Student: The target is the methicillin resistance regulatory protein MecI from Planctomycetia.

Target sequence: MKKKSNSTSPRLTAGEIEILEMLWAAGAVTLSAAHKAMKRAIGYTTVQTRLNRLVEKGFVVRSDDRPAQYSAAVSPNDVSAGHLDLLLKRVSGGSVVPLVTHLVRDRRLSSDEVSELKALIEQAEKDLGSSSKKGR

Starting minibinder: SEALALLRFILGLAQPERFFGSYRDYMRFRRRHLIAFRHAEFPPLRRFARDNLRELDGLGADDEAQ

Backbone model:
Amino acid sequence: MKKKSNSTSPRLTAGEIEILEMLWAAGAVTLSAAHKAMKRAIGYTTVQTRLNRLVEKGFVVRSDDRPAQYSAAVSPNDVSAGHLDLLLKRVSGGSVVPLVTHLVRDRRLSSDEVSELKALIEQAEKDLGSSSKKGR
Amino acid sequence: SEALALLRFILGLAQPERFFGSYRDYMRFRRRHLIAFRHAEFPPLRRFARDNLRELDGLGADDEAQ
Repeated sequence: MKKKSNSTSPRLTAGEIEILEMLWAAGAVTLSAAHKAMKRAIGYTTVQTRLNRLVEKGFVVRSDDRPAQYSAAVSPNDVSAGHLDLLLKRVSGGSVVPLVTHLVRDRRLSSDEVSELKALIEQAEKDLGSSSKKGR
Repeated sequence: SEALALLRFILGLAQPERFFGSYRDYMRFRRRHLIAFRHAEFPPLRRFARDNLRELDGLGADDEAQ
């Protein structure tokens, strides 16, 4: 049974994210295949250590096959959502609004910057609507 | 401006598949913004950037030295 990460999950190193990126592209792979699929020269034992660390953290699933296969337990969106949650938690107590309000109130924005800000907010509204289930 | 950069960062974190063709491009985007935010005027943002860059750089660089 795999364990889910939540908003307080352990942080991932750059090397661990690189492994996840390979797994998202390759799917389930043996250790040998994972090593060969890396886009840069990385030691075999380094790939093994990172894969096992990711299994311990709940980001990778190791199968019972012989040889074992490794696959991602999280999507890219799961990881980036964790980065956003950490930003909001550390900088603004869980909401983006006070953070943006603080920065905007203390600065004058050019008309180009206002237009770009409006576009970004509209995009965020669309994605919040898409992420929310409309069940009721 | 810093406010606009922060909003771009938030949207990139929230919607990586919309703005980036690969997770590597997302990570470059994230790293680039964190580097810039080390000099942010807003102190919590500076501290956040410093802590996250230290975590990203500390283990990954050593592993690649093999």

Every structure and binding effect here is computed rather than measured.

What happens with glycine in place of the binder's Ala3 and arginine in place of Glu64?

Tutor: Predicted binding is about the same, so the start remains the incumbent, the design to beat. Ala3, in the first helix, rests against target Leu103, which glycine only grazes. The pose shifts, bringing binder Leu7 onto target Leu103 and binder Ile10 onto target Leu99, which may compensate. Neither residue at position 64 makes a lasting contact.

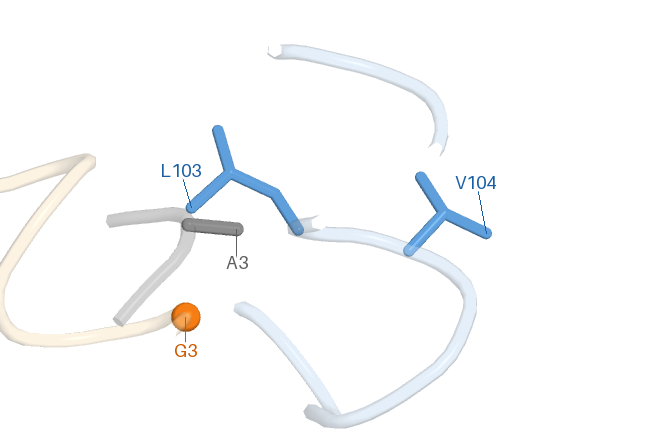
Glycine in place of Ala3 near target Leu103 and Val104, with the old side chain gray, the new residue orange and target residues blue. In every panel, a dashed line is a polar contact in that particular model; a bond that most other predictions lack is treated as absent in the text.

Student: And aspartate in place of Leu13?

Tutor: That mutant is predicted to bind far worse. Leu13, in the binder's first helix, nestles against target His83, Leu84 and Leu87. Aspartate yields no reliable pose, probably because burying a charge in this largely nonpolar patch is costly.

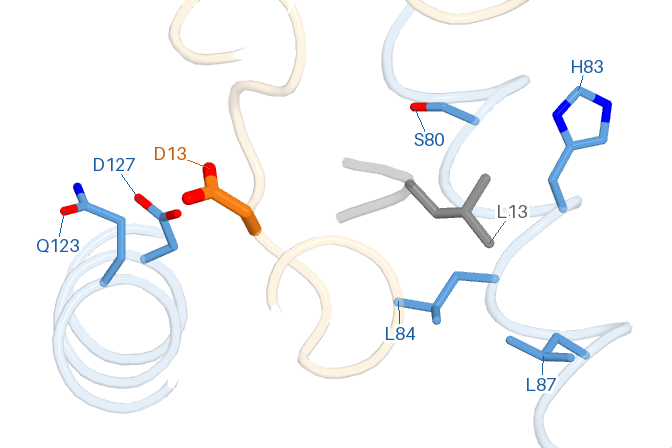
Aspartate in place of Leu13, overlaid on the incumbent's pose near target His83, Leu84 and Leu87.

Student: What about aspartate in place of Leu4, in the same helix?

Tutor: The calculation shows little change, and the incumbent stays. Leucine touches target Glu113, Glu116 and Leu117, whereas aspartate sits near the like charge of Glu113. Binder Leu7 gains contact with that glutamate, but the contacts don't clearly explain the tolerance.

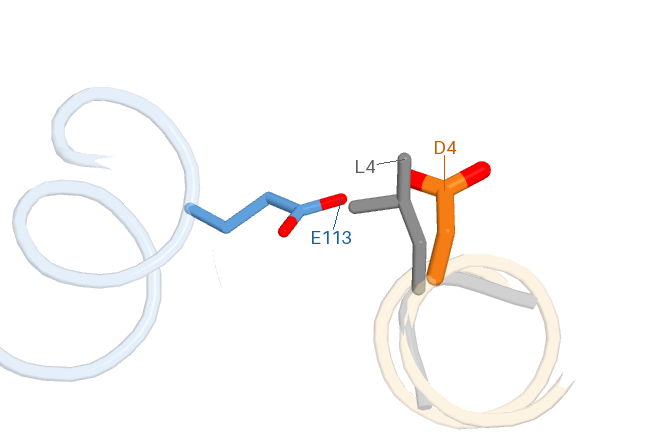
Aspartate in place of Leu4 beside target Glu113, with the old binder overlaid on the new pose.

Student: How does phenylalanine in place of Gln15 fare?

Tutor: It is predicted to bind about equally well and is not kept. This loop position exchanges contacts with target Gln123 and Asp127 for Ala124 and Leu128, while binder Arg18 picks up target Asp127. The ring finds nonpolar partners, apparently an even trade.

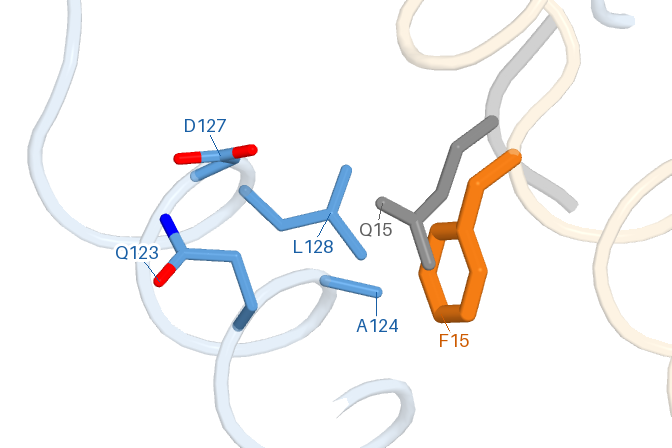
Phenylalanine in place of Gln15, with target Gln123, Ala124, Asp127 and Leu128.

Student: What about lysine in place of Arg8, with threonine in place of Leu59?

Tutor: The calculation disfavors the pair and gives no dependable pose. Arg8, in the first helix, forms a salt bridge with target Glu116 and leans on target Leu120, while binder Leu59 has no stable partner. Lysine keeps the charge but has less reach, which could matter, though the mutations aren't separated.

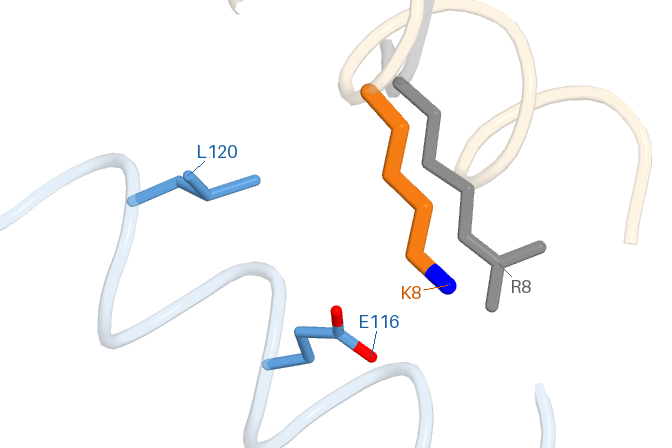
Lysine in place of Arg8, with target Glu116 and Leu120.

Student: And valine in place of Arg8, alone?

Tutor: It is predicted to bind worse, with an uncertain pose. Short, uncharged valine cannot form the bridge to target Glu116 and suits a helix less well. Either could explain the preference for arginine.

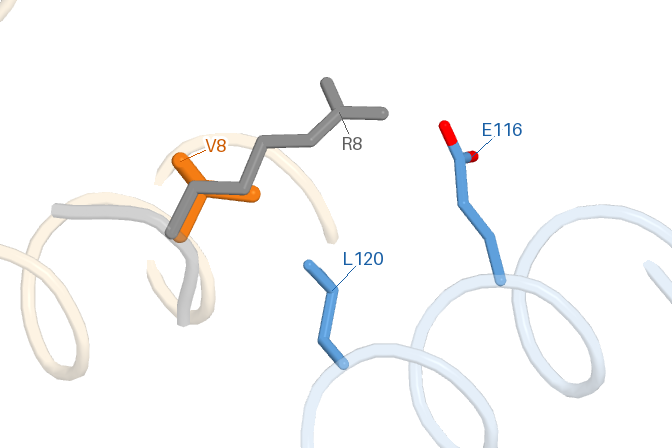
Valine in place of Arg8, with target Glu116 and Leu120.

Student: What does leucine in place of Tyr26 do?

Tutor: This mutant is disfavored by the calculation. From the second helix, Tyr26 lies against target Ser80 and His83 and hydrogen-bonds to the histidine. The mutant can't be placed reliably, but leucine lacks both the ring and the hydroxyl, suggesting that hydrophobicity alone is insufficient.

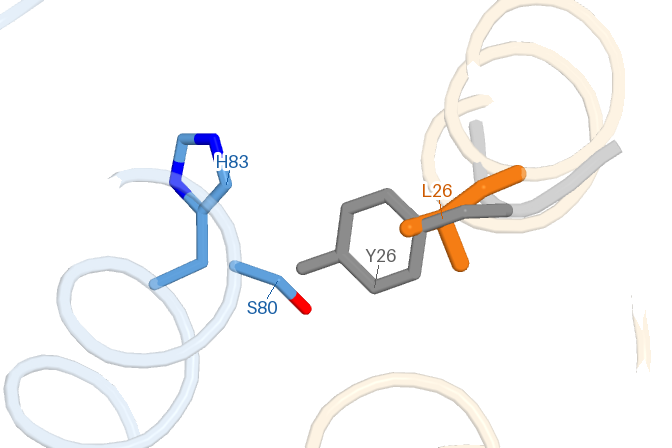
Leucine in place of Tyr26, with target Ser80 and His83.

Student: How about tyrosine in place of Arg30 and methionine in place of Leu45?

Tutor: The pair is predicted to bind better and becomes the incumbent. Position 30, in the second helix, touches target His83 before and after. In the third helix, Leu45 only brushes target Leu87 and Val91, whereas methionine settles against Leu87. Its flexible chain may fit more closely, or the tyrosine ring may suit the histidine, so neither gets sole credit.

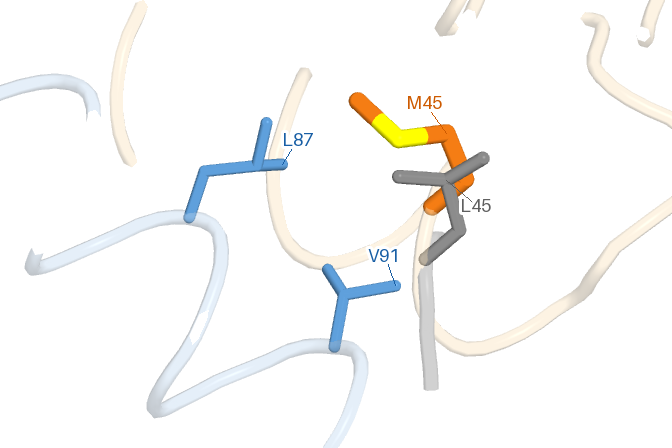
Methionine in place of Leu45, with target Leu87 and Val91.

Student: What comes of proline in place of Ser1 and leucine in place of Phe9?

Tutor: The calculation strongly disfavors them, and no trustworthy pose emerges. Binder Ser1 makes a backbone hydrogen bond to target Glu113, and binder Phe9 presses on target Leu87. Proline may disturb that bond at the chain's tip, or the smaller leucine may leave a gap.

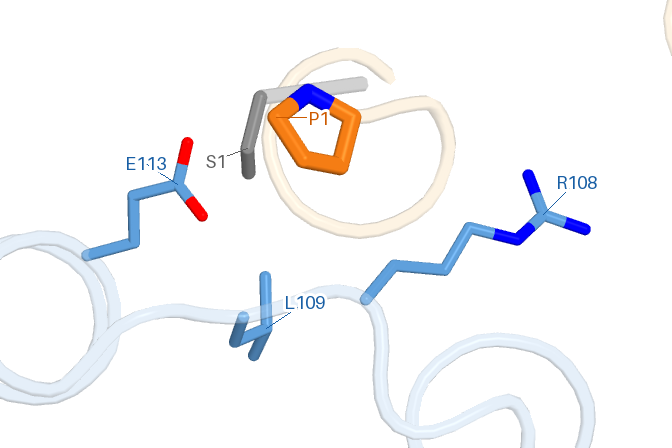
Proline in place of Ser1, with target Arg108, Leu109 and Glu113.

Student: And tyrosine in place of Glu55?

Tutor: It is favored by the calculation and joins Tyr30 and Met45 in the incumbent. Glu55, in the third helix, touches target Arg11. Tyrosine spreads across the target's Arg11, Leu12 and Thr13 loop and hydrogen-bonds to its Lys57, so both ring and hydroxyl plausibly help.

Salt bridges also rearrange. Binder Asp51 gains target Arg11 and Arg90, binder Glu64 switches from target Arg40 to Arg11, and binder Asp63 loses target Arg50.

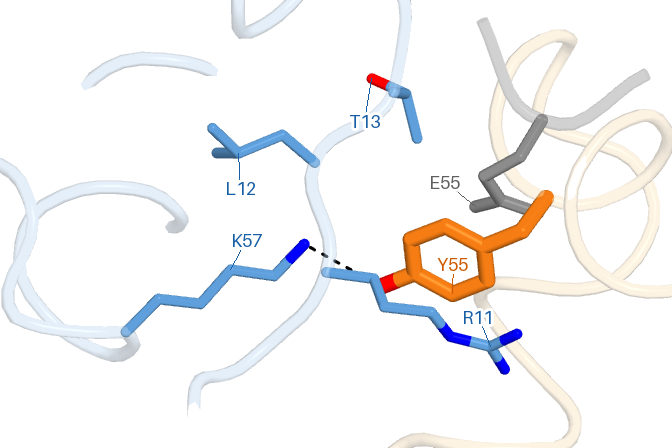
Tyrosine in place of Glu55, with target Arg11, Leu12, Thr13 and Lys57.

Student: What about arginine in place of Leu4 and phenylalanine in place of Tyr23?

Tutor: This mutant is predicted to bind better, and both mutations carry forward. Where Leu4 simply touches target Glu113, arginine forms a salt bridge with it and hydrogen-bonds to the backbone of target Arg108. Phenylalanine, in the second helix, keeps tyrosine's contacts with target Ile17, Glu21, Trp24, Pro76 and Val79, so the hydroxyl seems dispensable. Arginine's new bonds are a plausible cause, but its effect isn't isolated.

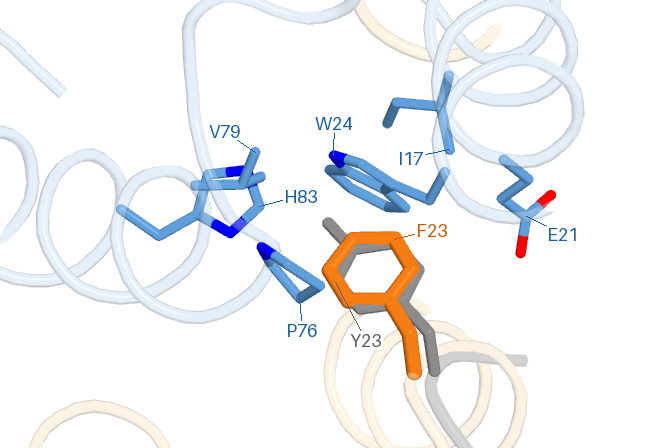
Phenylalanine in place of Tyr23, with target Ile17, Glu21, Trp24, Pro76 and Val79.

Student: How do leucine in place of Tyr30 and tryptophan in place of Asn52 fare?

Tutor: Together they are predicted to bind worse. Leucine scarcely reaches target His83, where tyrosine rests. Tryptophan, in the third helix, meets target His83 and Leu86 but gives up asparagine's hydrogen bond to target Arg11. Binder Leu56 also leaves target Ala14, and binder Glu64 loses its bridge to target Arg11. Either mutation could be responsible.

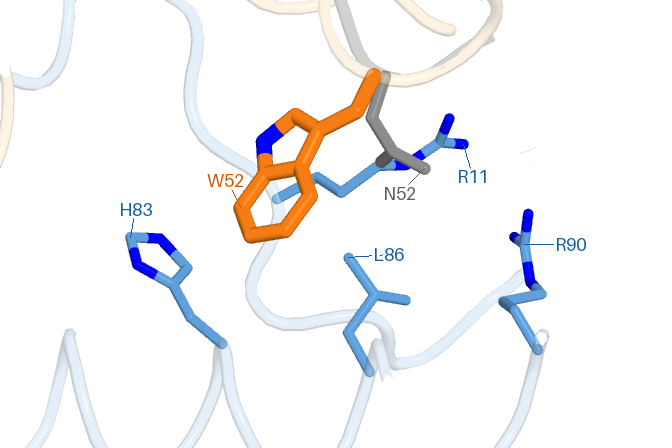
Tryptophan in place of Asn52, with target Arg11, His83, Leu86 and Arg90.

Student: And leucine in place of Phe19, with glutamate in place of Asn52?

Tutor: The calculation has no real preference, so the incumbent stands. Loop position 19 has no steady partner either way. Glutamate turns the hydrogen bond with target Arg11 into a salt bridge, but binder Leu56 and Glu64 lose the same contacts as in the previous mutant, perhaps cancelling any gain.

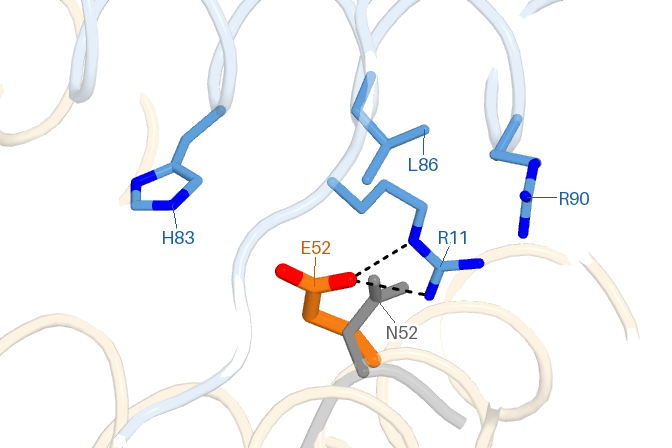
Glutamate in place of Asn52, with target Arg11, His83, Leu86 and Arg90.

Student: What happens with glutamine in place of Tyr26?

Tutor: It is predicted to bind far worse, with no convincing pose. Glutamine can form hydrogen bonds, but probably cannot reproduce the ring's broad contact with target Ser80 and His83.

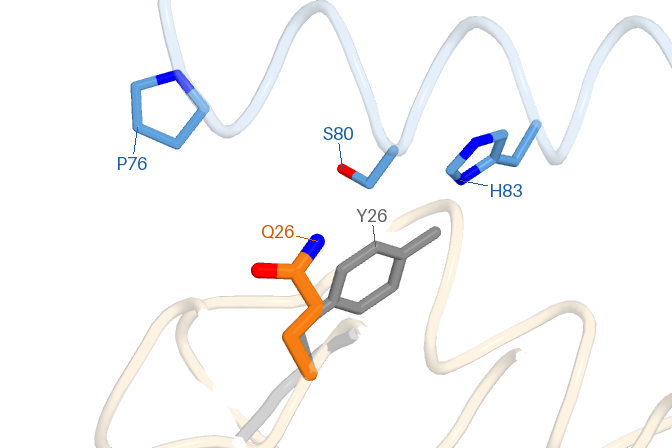
Glutamine in place of Tyr26, overlaid on the incumbent's pose near target Pro76, Ser80 and His83.

Student: Suppose glycine in place of Glu17 accompanies glutamine in place of Tyr26?

Tutor: That mutant is strongly disfavored too, and its placement is unclear. Glu17, in a binder loop, only skims target Asn77. The glutamine mutation produces a large drop by itself, and glycine does not rescue it.

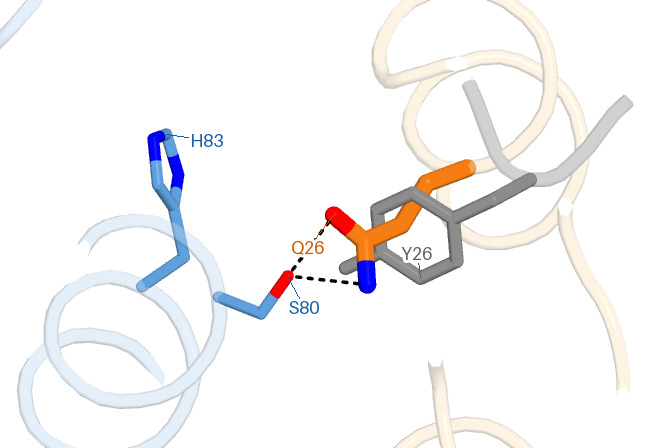
Glutamine in place of Tyr26, with target Ser80 and His83.

Student: What about asparagine in place of Leu11 and threonine in place of Tyr26?

Tutor: Predicted binding is far worse, and the pose is unresolved. Leu11, in the first helix, lies against target Glu116 and Leu120, packing that polar asparagine may weaken. Threonine, like leucine and glutamine, offers target His83 no ring. Both mutations could contribute.

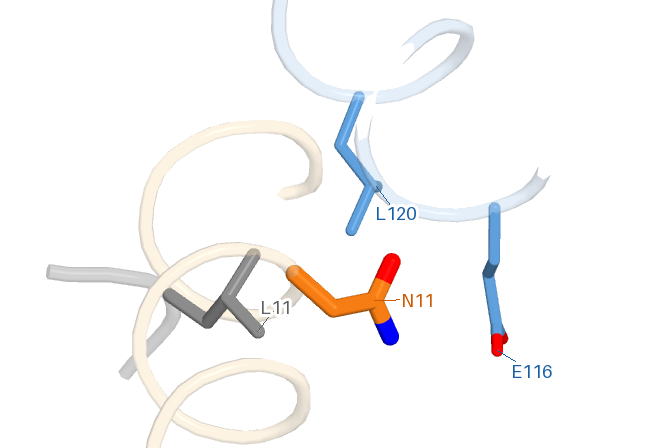
Asparagine in place of Leu11, with target Glu116 and Leu120.

Student: Which design comes out best overall?

Tutor: The incumbent carrying Arg4, Phe23, Tyr30, Met45 and Tyr55. It is predicted to bind far better than the start, with a confidently modelled interface.

Its sequence: SEARALLRFILGLAQPERFFGSFRDYMRFYRRHLIAFRHAEFPPMRRFARDNLRYLDGLGADDEAQ

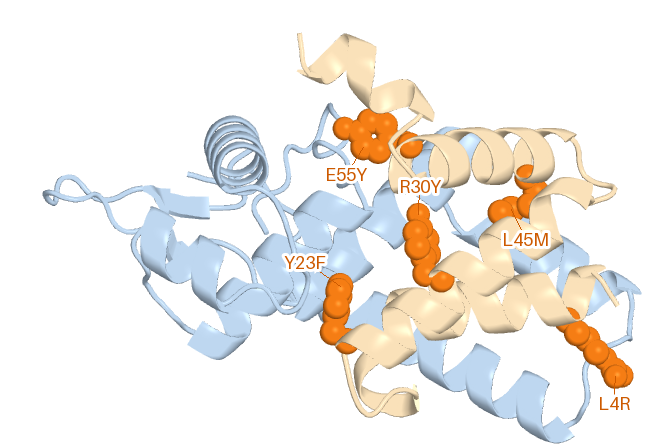
The whole final complex, with the target pale blue, the binder pale orange and side chains that differ from the start as orange spheres.

Student: So what does this target want from a binder?

Tutor: The predictions favor nonpolar and aromatic side chains along the target's helical stretch from Ser80 to Val91, supplied by binder Phe9, Leu13, Tyr26, Tyr30, Met45 and Phe48. The clearest cases are leucine at 13 and tyrosine at 26, whose ring and hydrogen bond both engage target His83. Elsewhere, binder Phe23 covers the patch around target Trp24, while binder Leu7, Ile10 and Leu11 meet target leucines.

Around this core, the calculation favors side chains with reach and a polar tip: tyrosine at 55 for the target's Arg11 loop and Lys57, and possibly arginine at 4 for target Glu113. Binder Asp51, Asn52 and Glu64 provide polar partners for target Arg11. Arginine at 8 is preferred in the starting design, although its salt bridge is absent from the final interface.

The predictions argue against aspartate at 13, valine at 8 and smaller, nonaromatic residues at 26. Shrinking binder Phe9, Leu11 or Tyr30 also looks risky, though that evidence comes only from paired mutations.